Interviewer: The target is a nitroreductase domain-containing protein from Bacteroidales: MTAIDTYFATRATVRAYTDKEIDRNLLINLIELASHAPTTGNMQLYSVIVSSTRQEREAISPAHFNQPQVTSGAGVVLTFCVDINRFCKWCSINDAEAGFDNMQALMYGVLDCSMFAQQFNTLAEMHGLGCCYLGTTLFNAPLISEVLCLPDRVIPLITLTVGYPAASTVISDRLPVKGIIHDGLYHDYSGDDIRELYAEKEALPENIGFVRENGKNTLAQVYAEVRYPRGMNEEFSAVLNNYLDKVLFKADPIKRDE

The starting binder is a nanobody: QVQLVESGGGLVQAGDSLRLACAASGITSGIVYMGWFRQAPGKEREYIARIIWTLGVTYYADSVKGRYTISRDNAKNTAYLQMNSLKPEDTANYYCAAEIFVIRGGGEEFRTYWGQGTQVTVSS

Predicted complex (target, then binder):
Amino acid sequence: MTAIDTYFATRATVRAYTDKEIDRNLLINLIELASHAPTTGNMQLYSVIVSSTRQEREAISPAHFNQPQVTSGAGVVLTFCVDINRFCKWCSINDAEAGFDNMQALMYGVLDCSMFAQQFNTLAEMHGLGCCYLGTTLFNAPLISEVLCLPDRVIPLITLTVGYPAASTVISDRLPVKGIIHDGLYHDYSGDDIRELYAEKEALPENIGFVRENGKNTLAQVYAEVRYPRGMNEEFSAVLNNYLDKVLFKADPIKRDE
Amino acid sequence: QVQLVESGGGLVQAGDSLRLACAASGITSGIVYMGWFRQAPGKEREYIARIIWTLGVTYYADSVKGRYTISRDNAKNTAYLQMNSLKPEDTANYYCAAEIFVIRGGGEEFRTYWGQGTQVTVSS
Repeated sequence: MTAIDTYFATRATVRAYTDKEIDRNLLINLIELASHAPTTGNMQLYSVIVSSTRQEREAISPAHFNQPQVTSGAGVVLTFCVDINRFCKWCSINDAEAGFDNMQALMYGVLDCSMFAQQFNTLAEMHGLGCCYLGTTLFNAPLISEVLCLPDRVIPLITLTVGYPAASTVISDRLPVKGIIHDGLYHDYSGDDIRELYAEKEALPENIGFVRENGKNTLAQVYAEVRYPRGMNEEFSAVLNNYLDKVLFKADPIKRDE
Repeated sequence: QVQLVESGGGLVQAGDSLRLACAASGITSGIVYMGWFRQAPGKEREYIARIIWTLGVTYYADSVKGRYTISRDNAKNTAYLQMNSLKPEDTANYYCAAEIFVIRGGGEEFRTYWGQGTQVTVSS
């Protein structure tokens, strides 16, 4: 295995950081390098908000349910946003009417922003930093928008905490790769295919423990009934839909001279 | 340890109002939801109302819409249920529930905690 292959096979999430500060020029350089990720039509429909001081990180922490990595050590919090505002302003001052207030435009921004954030994550880790994606950004998008003073057409999508590692990590399991490759066409799974594919994940002692402590019979029940239940998914989806209507789909027109 | 303590139950007449409170203590991370359920004798526990803690967005079961209002006081980690125009069929043991965000084993998890309940009895 090459050094590159070893990095990808062994990387893991880091949730605790030392008091060593990240050099500002290093951070800016990594962001610049990450911006060479592919984008939809070279539109770069993203921005990143950097929360570096303790005060800035504490301000965003409630929106992420006070996860400890948000304020750990001298880390920084990066909020990667879909940024349709910048593109629409560029169109407006050049006498073009942008039609970027719809699901297609949102999806362009989601793709751009996701590829940008993941390229940053890889670059940061290759420079000795540790990173953690937070799964909570979309739960509290309206609150994040308020805290970070986001204008219409700027939507928080991905939050990454970054810092010099303070703890060792454990590599997460992956499904067998054969379960995600389909040659030519999508080949649907039989019940036996699914049982074989998930057997190792279900046998992990940690996962057996989660099944028992939640009083369920299967790991799938823990996922669908405890961690990501329908009611929560539906209610937070409604919150997100209302927010997106307000700030993107039905947002007030761009003001030309601001 | 997370604890939920309900208060404000009692005996009232049809048409009266009551205000229930649920105080949460022992919270080490963030509250996602707080809410109320009820259980009448011989019946299954029924969802009543809940509030998304950080955003203040509220949800109600159809059986209580327009009569009940859920609210919160963030500083006190306390949820309130204002119950107006009470009917004999509202008689039940009322339970507070909180869904708390917890990080365990390097992962995200939501945990539901329940109070002991407070009795509401509505006489005709």

How does it sit?

Designer: Numbering sequentially along each chain, the binder's CDR1 meets the target's Phe65 loop and, with CDR2, the helical face bearing Met232, Glu235, Phe236 and Val239. CDR3 reaches target Gln67, Phe139 and Glu213. All structures and binding outcomes here are computed, not measured.

Interviewer: Should G107Y+F110E be considered a gain-of-binding variant?

Designer: No, it is predicted to lose binding heavily, with no reliable pose. In CDR3, Gly107 has no steady contact, while Phe110 rests against target Phe139 and Met232. Glutamate probably suits that greasy patch poorly, though tyrosine could also distort the loop.

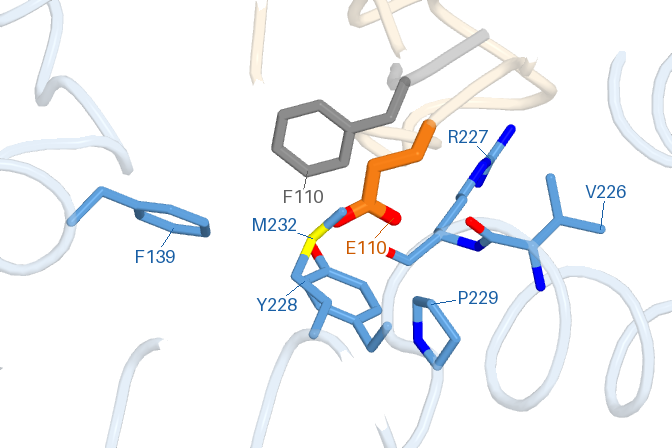
F110E overlaid on the earlier pose near target Phe139 and Met232, with the old side chain gray, the new orange and target residues blue. In every panel, a dashed line is a polar contact in that particular model; the text follows the consensus of the predictions, so the two can differ.

Interviewer: What's Y33F+Y59Q likely to do to binding?

Designer: Likely diminish it greatly. CDR1's Tyr33 lies against target Met232, Glu235 and Phe236 and hydrogen-bonds to Glu235; phenylalanine keeps only Met232. CDR2's Tyr59 leans on Glu235 and bonds to its backbone, whereas glutamine hardly reaches it. Loosening both holds plausibly outweighs a new salt bridge from binder Glu109 to target Arg227.

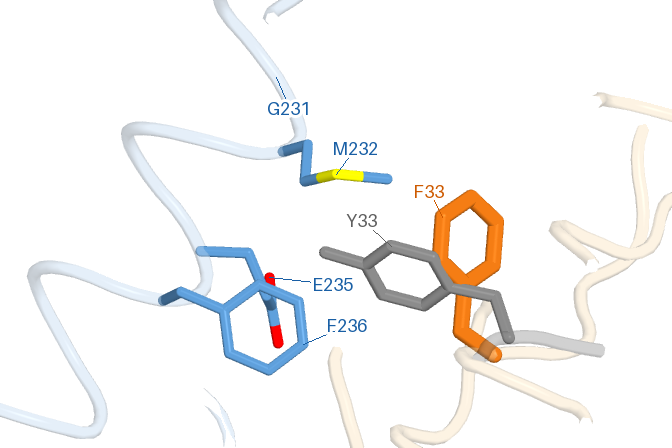
Y33F beside target Met232, Glu235 and Phe236.

Interviewer: After Y33N+F110W, how well does this binder bind?

Designer: Probably far less well than before; no dependable pose emerges. Both original rings contact target Met232. Asparagine may be too small to replace Tyr33, or tryptophan too bulky to replace Phe110.

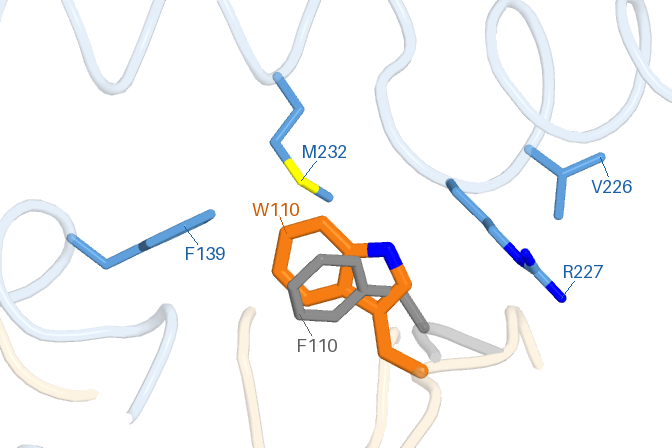
F110W overlaid on the earlier pose near target Phe139 and Met232.

Interviewer: With F110H alone, does the binder attach better?

Designer: No, about as before, by prediction. Histidine keeps target Met232 and trades Phe139 for a hydrogen bond to Val226's backbone. A ring of similar size seems tolerated, but the starting sequence remains the working design.

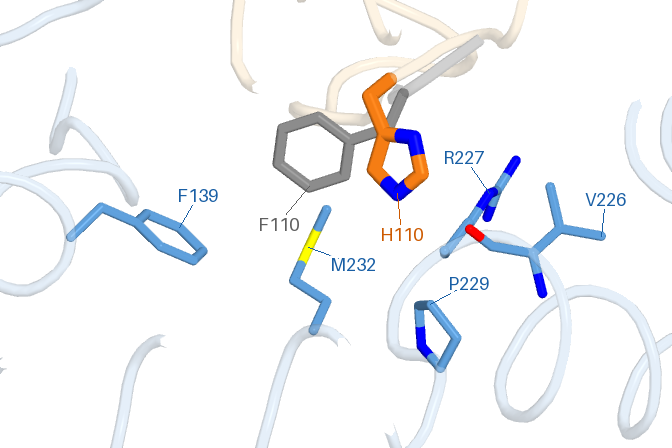
F110H among target Phe139, Val226 and Met232.

Interviewer: If I31Y+T54F went in, would the complex be more or less stable?

Designer: Much less stable, the model suggests, and its pose is uncertain. CDR1's Ile31 only grazes target Phe65, while CDR2's Thr54 nestles against target Asn140 and hydrogen-bonds to it. Phenylalanine cannot make that bond, and either new ring might crowd the interface.

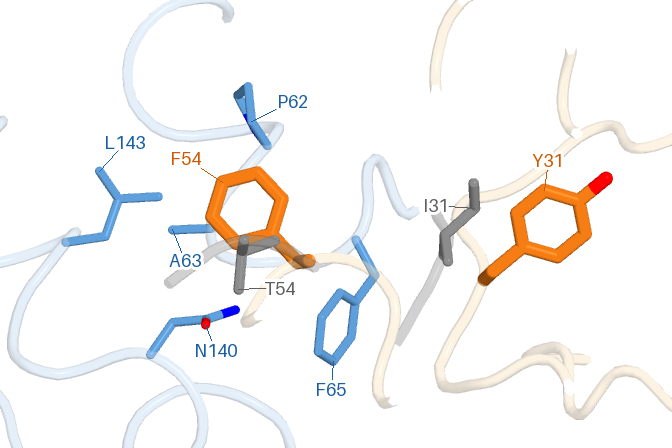
T54F and I31Y near target Phe65, Asn140 and Leu143.

Interviewer: Does E108G+R111Y count as a gain of binding?

Designer: No, a large loss is predicted, without a trustworthy pose. In CDR3, Glu108 bonds to target Gly135's backbone and Arg111 pairs with target Glu213. Losing the charge pair, making the loop more flexible, or both could be responsible.

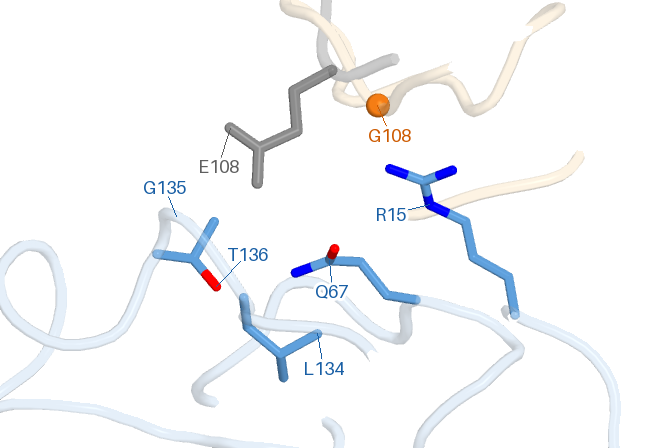
E108G near target Gly135 and Thr136.

Interviewer: What's S29T+E108P likely to do?

Designer: Likely enhance binding, so this becomes the working design. CDR1's Ser29 skims target Phe65 and Asn66; threonine gains a backbone hydrogen bond with Asn66. Pro108 gives up the bond to target Gly135 and just brushes Arg227, which now pairs with binder Glu109. Proline may steady CDR3, but neither change is isolated.

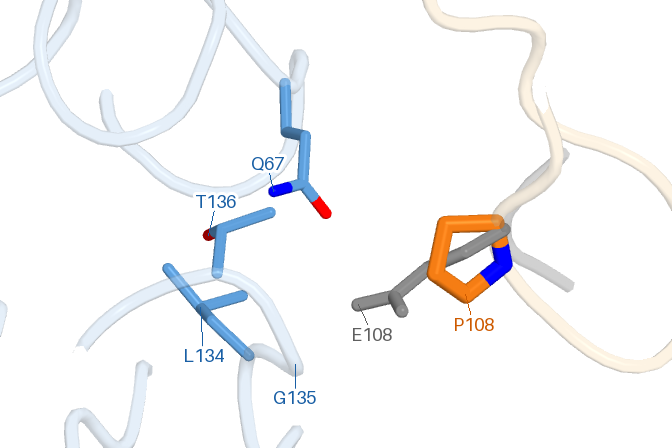
E108P near target Gln67, Gly135 and Thr136.

Interviewer: After G106E, how well does it bind?

Designer: Probably about as well as before. This CDR3 position exchanges a backbone hydrogen bond with target Glu206 for a bond to Ser172, in a target loop. The trade looks even, and the working design stays.

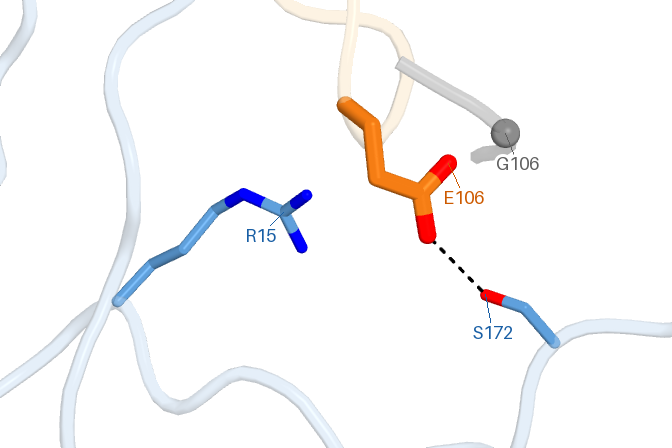
G106E near target Arg15 and Ser172, with the old binder overlaid on the new pose.

Interviewer: Does it attach better after G30I+F101M?

Designer: No, it is expected to attach far less well, with no convincing pose. CDR1's Gly30 bonds backbone to backbone with target Phe65, and CDR3's Phe101 lies against Phe65 and Thr136. Isoleucine may obstruct that close approach, and methionine lacks the flat ring; either could matter.

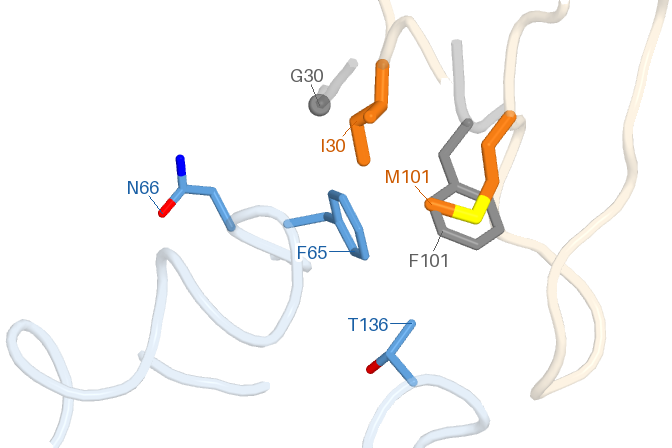
F101M and G30I near target Phe65, Asn66 and Thr136.

Interviewer: Would Y59F+G106E make the complex more or less stable?

Designer: More stable, as modelled, and both changes are kept. Phe59 still leans on target Glu235, without the hydroxyl's backbone bond. Glu106 again leaves target Glu206, bonding to and resting against Ser172. Since G106E alone is neutral, Y59F or the combination seems responsible, though the contacts don't show why.

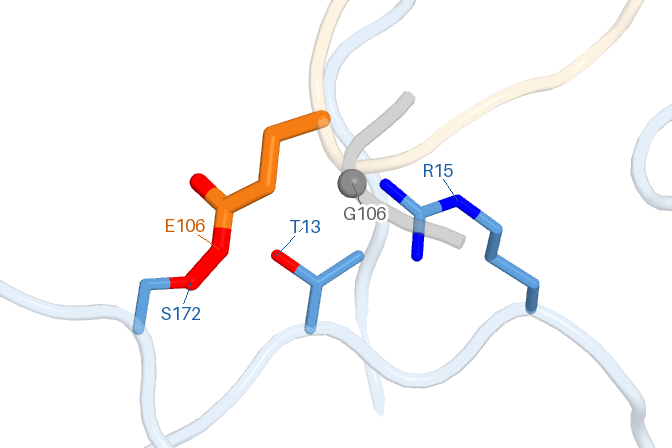
G106E near target Thr13, Arg15 and Ser172, with the old binder overlaid on the new pose.

Interviewer: Should E109Y be considered a gain-of-binding variant?

Designer: Yes, it is predicted to gain binding and joins the working design. Glu109's salt bridge with target Arg227 gives way to a tyrosine that lies against Phe210 and Arg227 and hydrogen-bonds to Asn214. A ring with a polar tip seems to suit this mixed surface. Elsewhere in CDR3, Arg104 gains a salt bridge with target Glu206, and Glu106 and Gly107 form backbone bonds with Arg227, while Phe101 leaves target Thr136 and Ile103 leaves target Gln67.

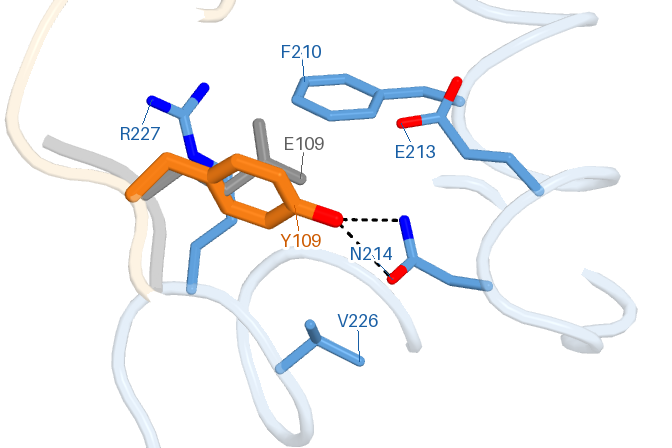
E109Y among target Phe210, Asn214 and Arg227.

Interviewer: What's F101T+R111K likely to do to binding?

Designer: Likely diminish it. Thr101 retains target Phe65 but loses Gln67. Lys111, although positive, fails to keep arginine's bridge to target Glu213. Some contacts appear elsewhere, but binder Arg104, Glu106 and Pro108 lose their links to target Glu206, Arg227 and Phe139, respectively. Either change might unsettle CDR3.

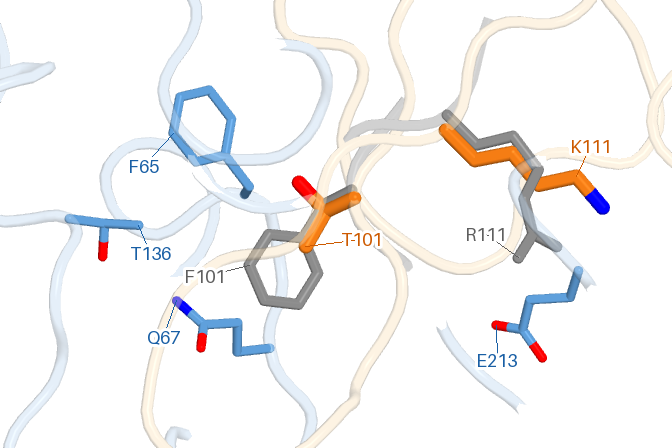
F101T and R111K near target Phe65, Gln67 and Glu213.

Interviewer: After I31V+R104T, how well does it bind?

Designer: Probably less well than before. Val31, like isoleucine, only grazes target Phe65. Arg104 bridges target Glu206 and Glu213 and lies along Phe210, whereas short, neutral threonine holds nothing steadily. That is the likelier cause, although it isn't isolated and other contacts shift too.

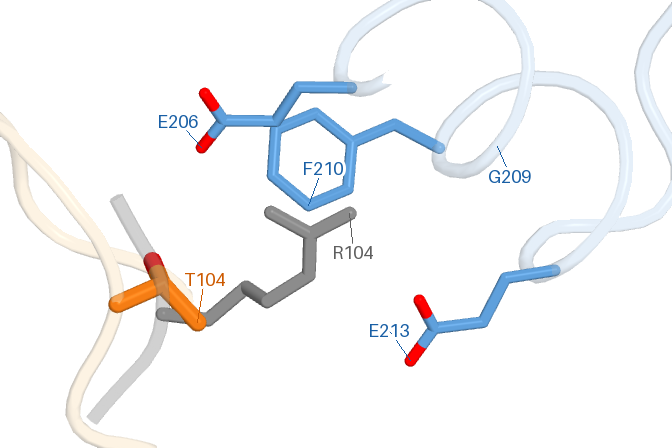
R104T near target Glu206, Phe210 and Glu213.

Interviewer: Does the binder attach better after I52L?

Designer: No, it is predicted to attach far less well. Both side chains at this CDR2 position contact target Phe236, but binder Thr54 loses its hydrogen bond to target Asn140. Leucine's different branching may shift the loop, though the contacts hardly explain so large a drop.

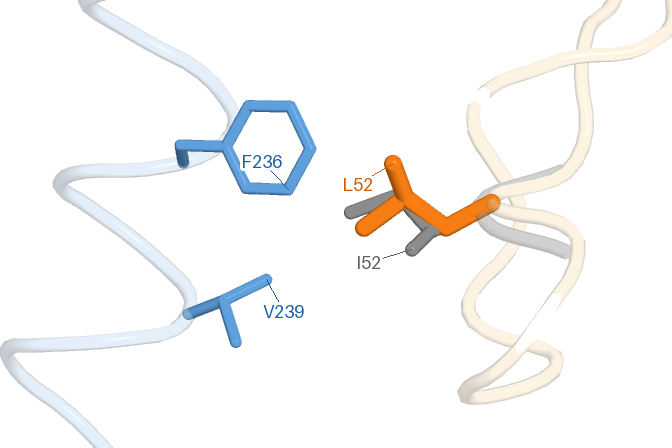
I52L beside target Phe236 and Val239.

Interviewer: Which design comes out best overall?

Designer: The one carrying S29T+Y59F+G106E+E108P+E109Y, predicted to bind far better than the start, with a confidently modelled interface.

Its sequence is: QVQLVESGGGLVQAGDSLRLACAASGITTGIVYMGWFRQAPGKEREYIARIIWTLGVTFYADSVKGRYTISRDNAKNTAYLQMNSLKPEDTANYYCAAEIFVIRGEGPYFRTYWGQGTQVTVSS

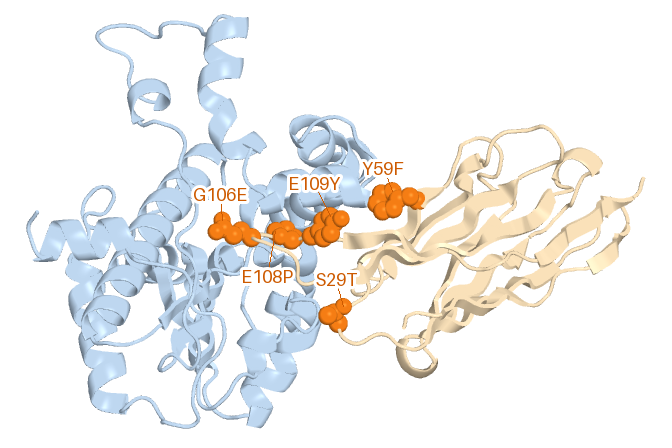
The final complex, with the target pale blue, the binder pale orange and side chains differing from the start as orange spheres.

Interviewer: So what does this target want from a binder?

Designer: The predictions favor nonpolar cover for target Phe65, Phe139, Met232 and Phe236, supplied by binder Val32, Tyr33, Ile52, Phe101 and Phe110, with histidine tolerated at 110. Around target Glu235, the best design has Tyr33's hydroxyl, Arg50's charge and Phe59's ring. Small Gly30 and Thr54 bond to target Phe65 and Asn140.

In CDR3, they favor Arg104 and Arg111 facing target Glu206 and Glu213, and Tyr109 against target Phe210, Asn214 and Arg227. Thr29, Glu106 and Pro108 help, if at all, as parts of pairs.

They argue most directly against leucine at binder position 52. Paired changes also suggest avoiding bulk at 30 and 54, acid at 110, and replacement of the rings at 33 and 101 or the arginines at 104 and 111.